# Tuning a minibinder against a MarR family regulator

The target was a DNA-binding MarR family transcriptional regulator from Hyphomicrobiales, possibly just one domain of it: MSHPCFCILLRQAARKTSSVYDNALAPLGINVAQFSTLRKIRRAGSISLTELAHLSELDRSTMGRNVKVLQRMGLIEPAVSDDHRETSVTLTAEGRDLVERGGPLWDQAQEEIEAKLGEDGVEQLQSLLRSLD

The starting design was a 91-residue minibinder: SEELESFKAELRSSVEEIQSLLARLKAQRAAAGEAAEDDDAALVDAMNKFPDVKTDAQLVQEHHEVPDEMIEDLREYVEKLIAQIEALLAQ

Co-folded model of the target and the binder:
């Protein structure tokens, strides 16, 4: 009675924070999940859909759908893979450009979250998450 | 509270509505001969949001108290998702 459901609370917090990033990234025509996926691909250079899904904590079919959208946008393309059983993806020139332009917009969202929480709030959030391990 | 119980009923109805709208959208696109929903950014976005709505709805159903601002946030999220799917159906 004295506390809301923590699962609901944390899910609401996640939606509120994602909205800040989505708004910041809107000029690029992508959301935070898409930007995160593109950055994972850039970091890897080339990555299989199975590994990308694993890093993103998504099932393979969900990642497959998300990747098709990014391909249609011209941001990623198939890459040559040492594992001939599975297609890998890499960023296109447009995808690399978009990730580069997204960096400052992402930083803007980071700063907005930091301002909303304050230094103490940021530390408390990190401490809270460690306590849930 | 009476307000929370009213919201729970509203939420159950909304979940059923979203499920029906998504089923209609998928059928509409299949009939038009378009590629599977995997190629449509807006449909994929809606499909990715619906599991979140279902999970939140389930959690709300199991609780005796939910803060008003969380109710308002969730209602808005649900309404936007319905509007998103309805807009896609109108295409």
């Amino acid at each position: 009675m004295s506390h809301p459901c923590f699962c609901i609370l944390l899910r609401q917090a996640a939606r509120k924070t994602s909205s800040v990033y989505d708004n910041a990234l809107a000029p690029l025509g992508i959301n935070v999940a898409q930007f995160s996926t593109l950055r994972k691909i850039r970091r890897a250079g080339s990555i299989s859909l199975t590994e990308l899904a694993h890093l993103s904590e998504l099932d393979r079919s969900t990642m497959g759908r998300n990747v098709k959208v990014l391909q249609r946008m011209g941001l990623i393309e198939p890459a040559v893979s040492d594992d001939h059983r599975e297609t890998s993806v890499t960023l296109t020139a447009e995808g690399r450009d978009l990730v580069e332009r997204g960096g400052p917009l992402w930083d803007q969202a980071q700063e907005e979250i930091e301002a909303k929480l304050g230094e103490d709030g940021v530390e408390q959030l990190q401490s809270l998450l460690r306590s849930l391990d | 509270s009476e307000e929370l119980e009213s919201f729970k009923a509203e939420l159950r109805s909304s979940v059923e509505e979203i499920q029906s709208l998504l089923a209609r959208l998928k059928a509409q696109r299949a009939a038009a001969g378009e590629a599977a929903e995997d190629d449509d950014a807006a449909l994929v976005d809606a499909m990715n949001k619906f599991p979140d709505v279902k999970t939140d709805a389930q959690l709300v159903q199991e609780h005796h108290e939910v803060p008003d601002e969380m109710i308002e946030d969730l209602r808005e999220y649900v309404e936007k998702l319905i509007a998103q799917i309805e807009a896609l159906l109108a295409q």

The site ran from the target's N-terminal loop and hydrophobic Cys7 and Ile8, past Arg11, Gln12, Arg15 and Lys16, to a basic patch around Arg65 and Arg72. The binder covered it with helices 2 and 3 and their adjoining loops. All structures and effects here were computed, not measured. Every mutation was in the binder, and each variant was compared with the parent sequence, meaning the best design up to then.

## The binder's loops and helix 3

The first variant changed Pro67, a loop residue resting against target Pro4, to Trp. Predicted binding was greatly reduced, and no reliable complex emerged. The loop may have needed proline's rigidity, or lacked room for an indole ring.

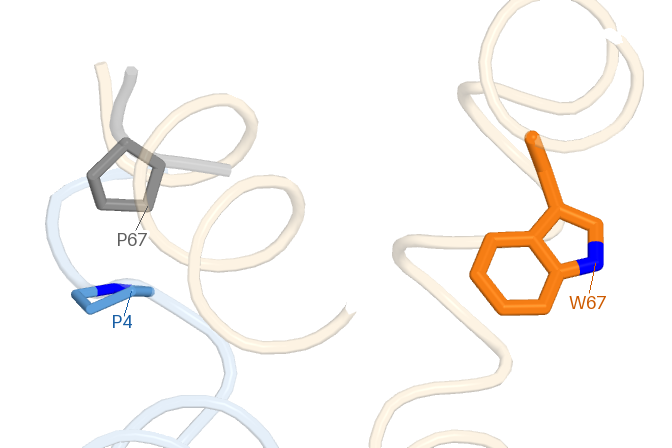
Pro67 to Trp overlaid on the parent pose near target Pro4, with the old side chain gray, the new one orange and target residues blue. In every panel, a dashed line is a polar contact in that particular model; a bond that most other predictions lack is treated as absent in the text.

Asp38 to Tyr was paired with Asp45 to Glu. The first had no stable target contact, and the second grazed target Asn31. Predicted binding was essentially unchanged. Tyr38 lay against target Arg65 and Lys68, but binder Val44 lost contact with Arg65, perhaps cancelling any gain.

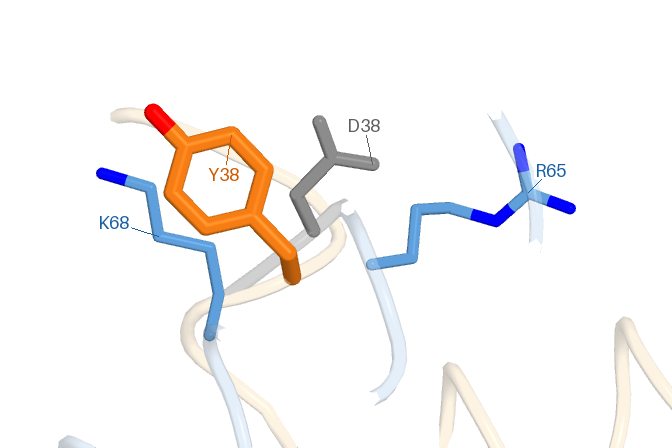
Asp38 to Tyr with target Arg65 and Lys68.

Next came Glu34 to Asp, at a loop position off the interface, and Met70 to Gln in helix 3. Met70 had touched target Pro4, Leu9 and Gln12, with a backbone hydrogen bond to the last. This variant outperformed in silico and became the parent sequence. Gln70 kept that bond and packed against target Ile8 and Gln12. Since Asp34 still made no steady contact, Gln70 was the likelier contributor, though it was not tested alone.

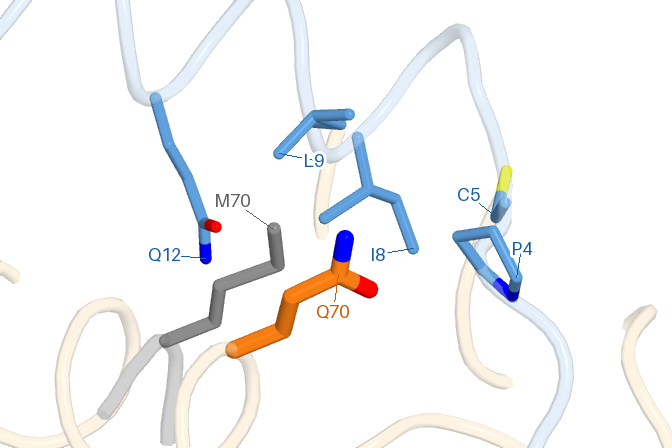
Met70 to Gln with target Pro4, Cys5, Ile8, Leu9 and Gln12.

One variant combined Met47 to Arg, Gln70 to Trp and Leu74 to Glu. Met47 had rested on target Arg65, Gln70 on Ile8 and Gln12, and Leu74 had skimmed Gln12 and Arg15. It underperformed in silico. Glu74 gained a salt bridge to target Arg15, but Arg47 put positive charge beside target Arg65, and the backbone hydrogen bond at position 70 disappeared. Either could have outweighed the gain.

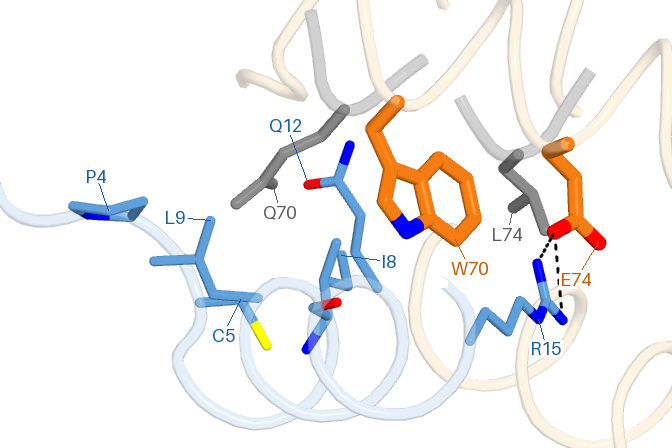
Gln70 to Trp and Leu74 to Glu with target Pro4, Cys5, Ile8, Leu9, Gln12 and Arg15.

## Helix 2 and the target's basic residues

Val44, which sat against target Val69, was changed to Asn. Predicted binding improved, and the mutation was kept. Asn44 retained that contact, packed against target Arg65 and hydrogen-bonded to both Arg65 and Asn66, while binder Asp39 regained a salt bridge to target Arg72. A small amide probably satisfied polar neighbours that valine could not.

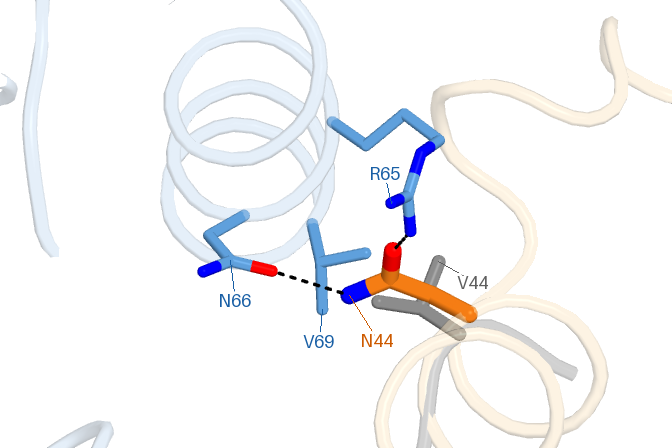
Val44 to Asn with target Arg65, Asn66 and Val69.

That hydrogen-bonding Asn44 then went to Tyr, alongside Glu69 to Leu at a position barely reaching target Gln12. Predicted binding fell sharply, with no dependable pose. A ring crowding the Asn44 site seemed plausible, but the two mutations were not separated.

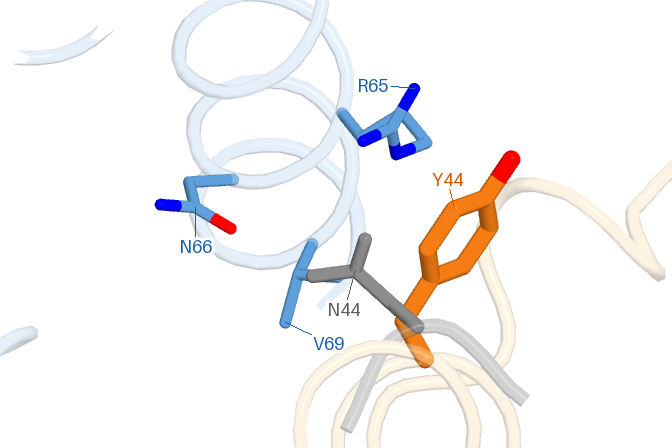
Asn44 to Tyr with target Arg65, Asn66 and Val69.

Asp45 to Asn and Asp56 to Gln removed two negative charges. Asp45 had only brushed target Asn31, whereas Asp56 formed salt bridges with target Arg11 and Arg15. The variant underperformed badly in silico. Gln56 still touched Arg11 but made neither bridge, the likeliest cause, and binder Asn44 also lost its hold on target Arg65.

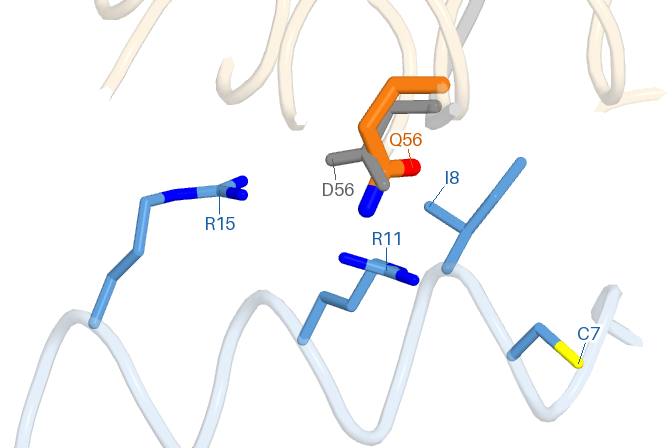
Asp56 to Gln with target Cys7, Ile8, Arg11 and Arg15.

Met47, lying against target Arg65, was changed to Trp on its own. This reduced predicted binding. Trp47 kept the contact, but the bridge from binder Asp39 to target Arg72 vanished, suggesting that the bulky ring shifted this end of the interface.

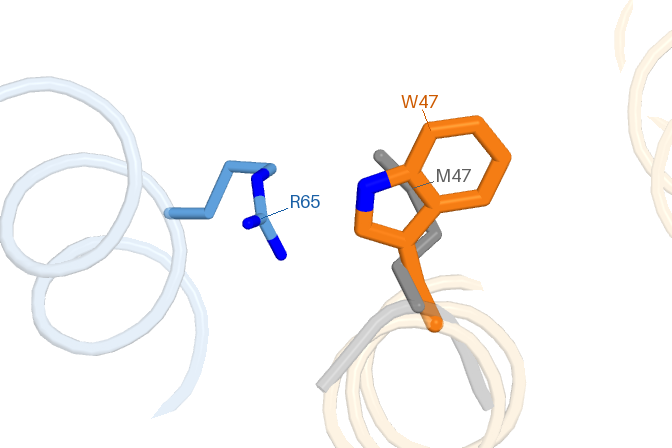
Met47 to Trp with target Arg65.

Asp39 to Glu lengthened a loop residue that touched target Lys68 and formed a salt bridge with Arg72. Predicted binding held about level. Glu39 contacted only Lys68, so that bridge was apparently dispensable.

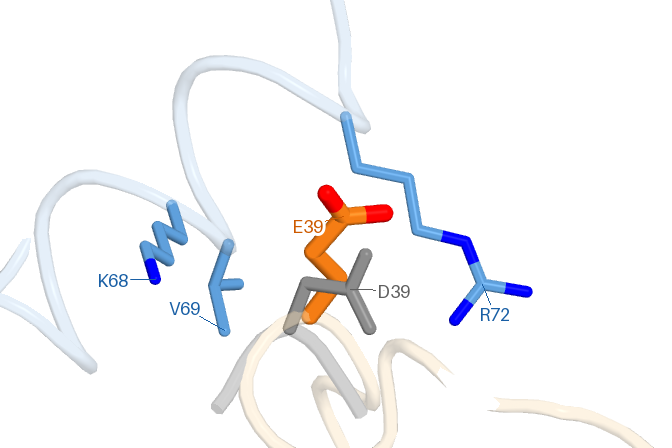
Asp39 to Glu with target Lys68, Val69 and Arg72.

## Around target Ile8 and Gln12, and the outer loops

Val60 to Ser was tried with Asp73 to Gln. Val60 had grazed target Ile8, while Asp73 touched target Gln12 and paired with Arg15. Predicted binding was much reduced. Gln73 barely reached Gln12 and Lys16, Ser60 remained marginal, and binder Asp38 and Glu65 lost polar contacts elsewhere. The cost may have been spread across these changes.

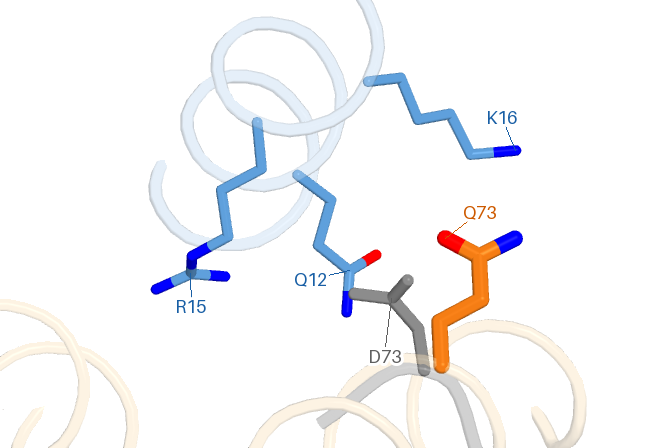
Asp73 to Gln with target Gln12, Arg15 and Lys16.

Another variant carried Ala41 to Glu, Glu65 to Val and Leu74 to Pro. Ala41 and Leu74 had lightly touched target Val69 and Arg15 respectively, and Glu65 had hydrogen-bonded to target Ser2. It underperformed heavily in silico and gave no credible complex. Proline inside helix 3 was the obvious suspect, since it lacks the backbone NH that a helix needs.

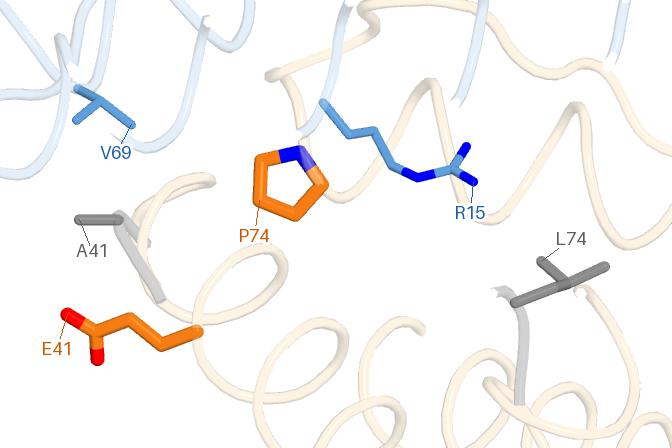
Leu74 to Pro and Ala41 to Glu overlaid on the parent pose, with target Arg15 and Val69.

Ala41 to Asn, Val60 to Leu and Asp73 to Glu followed. The first two had scarcely met target Val69 and Ile8, while Asp73 bridged to target Arg15. Predicted binding was improved, and all three entered the parent sequence. Asn41 hydrogen-bonded to target Gln34 and packed against Val69, Leu60 settled onto Ile8, and Glu73 paired with Lys16 instead. Longer side chains seemed to close gaps, though no single mutation could be credited.

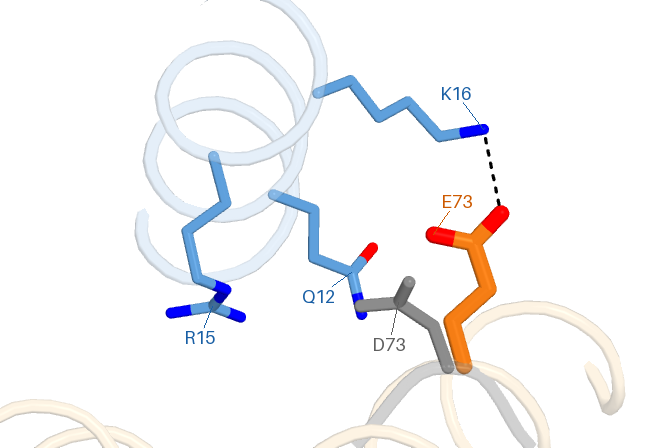
Asp73 to Glu with target Gln12, Arg15 and Lys16.

Ala36, a loop residue with no lasting target contact, became Gln. Predicted binding was about the same. Gln36 only skimmed target Arg72, probably too little to matter.

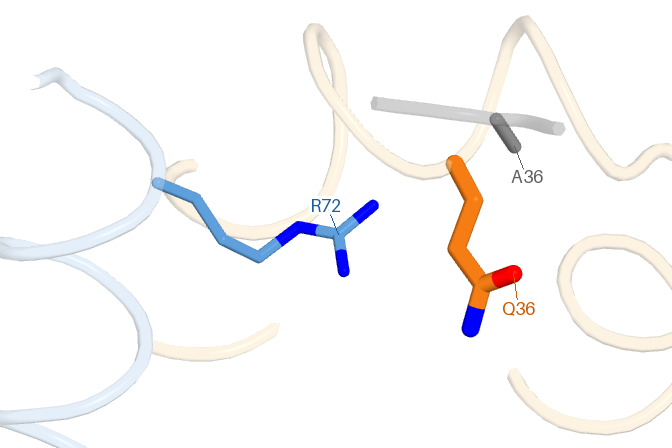
Ala36 to Gln with target Arg72.

Leu59 to Lys altered a helix 2 residue nestled against target Cys7 and Ile8. The variant underperformed in silico. Lys59 touched only Cys7, and its charge presumably suited this hydrophobic patch poorly.

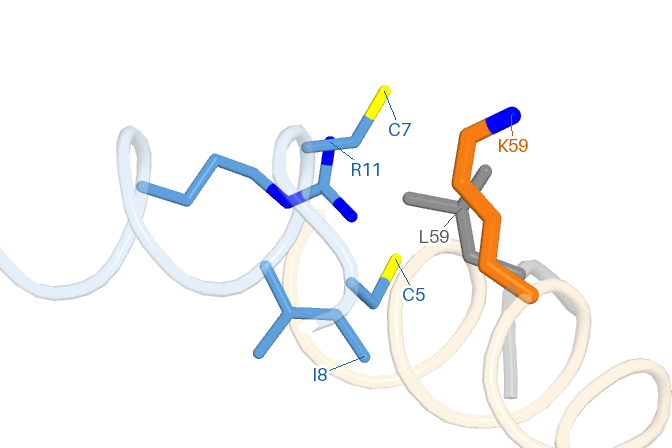
Leu59 to Lys with target Cys5, Cys7, Ile8 and Arg11.

Thr55 to Ile came with two reversions, Leu60 to Val and Glu73 to Asp. The old residues had contacted target Arg11, Ile8 and Lys16 respectively. Predicted binding was effectively unchanged. Ile55 still lay on Arg11, Val60 drew back from Ile8, and Asp73 returned to Arg15. This hinted that Asn41, which remained, had mattered in the earlier gain, although Ile55 could have compensated.

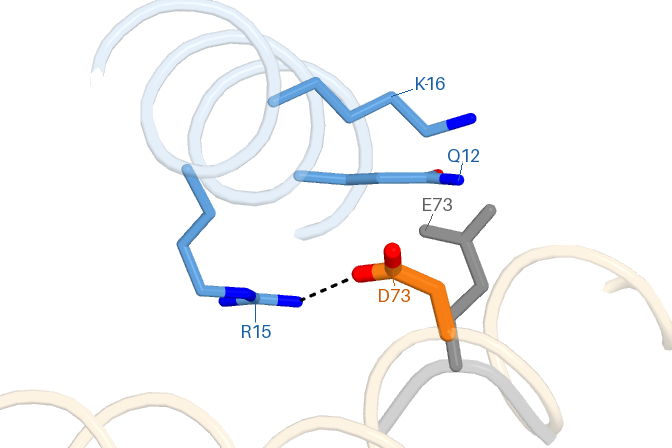
Glu73 to Asp with target Gln12, Arg15 and Lys16.

Glu37 to Thr and Asp40 to Phe replaced two loop acids that touched target Arg72, Asp40 through a salt bridge. Predicted binding dropped steeply, leaving no trustworthy pose. Removing both charges beside a basic patch, or disturbing the loop's shape, may have been responsible.

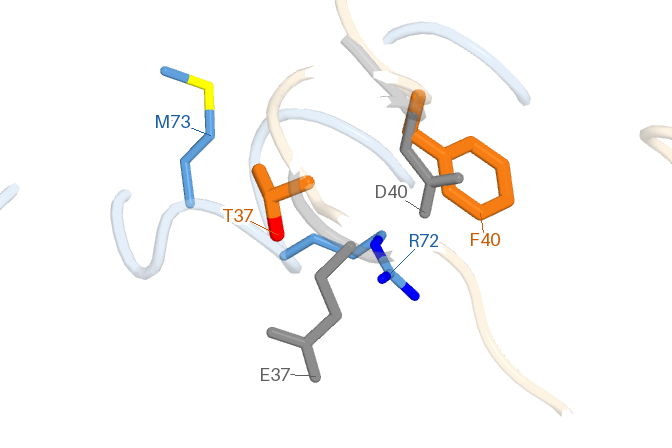
Asp40 to Phe and Glu37 to Thr with target Arg72 and Met73.

## Binder helix 3 and its neighbouring contacts

Glu73, the salt-bridge partner of target Lys16, was switched to Arg. This variant outperformed in silico and was carried forward. Arg73 packed against target Gln12, and binder Leu74 gained contact with target Ile8. Better seating of helix 3 may have offset the like charge near Lys16, but the contacts did not fully explain the result.

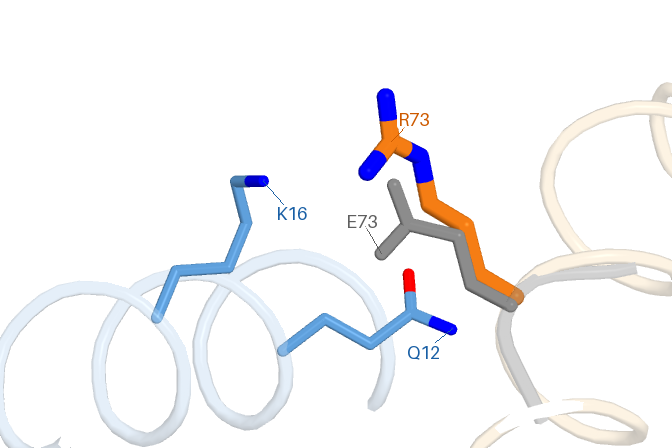
Glu73 to Arg with target Gln12 and Lys16.

Met47 to Phe was combined with Glu65 to Asn, at positions that had rested on target Arg65 and Ser2 respectively. Predicted binding was severely reduced, and the binder found no convincing placement. The result fitted the earlier trouble with a ring at position 47, though Asn65 may have contributed.

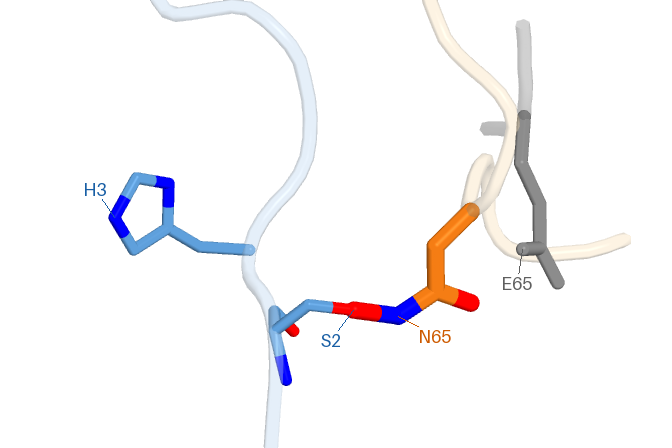
Glu65 to Asn with target Ser2 and His3.

Leu59 to Lys was then paired with Arg73 to Gln. Leu59 had covered target Cys7 and Ile8, and Arg73 had leaned on target Gln12. The variant underperformed by a wide margin in silico. Both new residues kept those contacts, but binder Leu74 left Ile8 and binder Asp52 lost its backbone hydrogen bond to target Arg11. Charge on the hydrophobic patch probably hurt again, perhaps compounded by losing Arg73.

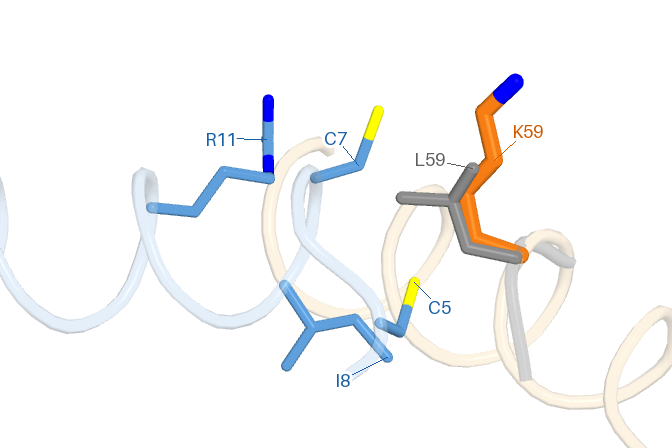
Leu59 to Lys with target Cys5, Cys7, Ile8 and Arg11.

## What this target wants from a binder

The best design was the Glu73 to Arg variant, which far outperformed the start in silico and had a confidently predicted interface. It carried Glu34 to Asp, Ala41 to Asn, Val44 to Asn, Val60 to Leu, Met70 to Gln and, overall, Asp73 to Arg.

Its sequence was: SEELESFKAELRSSVEEIQSLLARLKAQRAAAGDAAEDDDNALNDAMNKFPDVKTDAQLLQEHHEVPDEQIERLREYVEKLIAQIEALLAQ

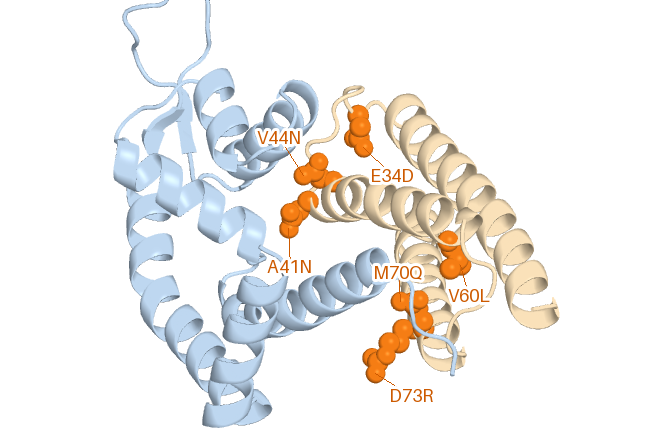
The final complex, with the target pale blue, the binder pale orange and side chains that differ from the start as orange spheres.

The predictions favored acids at binder positions 52 and 56, facing target Arg11 and, for Asp56, Arg15. They favored aliphatic cover for target Cys7 and Ile8, chiefly from Leu59, with Leu60 and Leu74 alongside. Small amides at 41, 44 and 48 suited the polar surface of target Gln34, Arg65 and Asn66, with flexible Met47 against Arg65. Pro67 and Gln70 fitted the target's N-terminal end, and position 73 did best with Arg against Gln12, even without a salt bridge.

The predictions argued against Trp at 47 or 67 and Lys at 59. On weaker evidence from combined mutations, they also disfavored Tyr at 44, Gln at 73, proline within helix 3, and removing the acid at 56 or the pair at 37 and 40.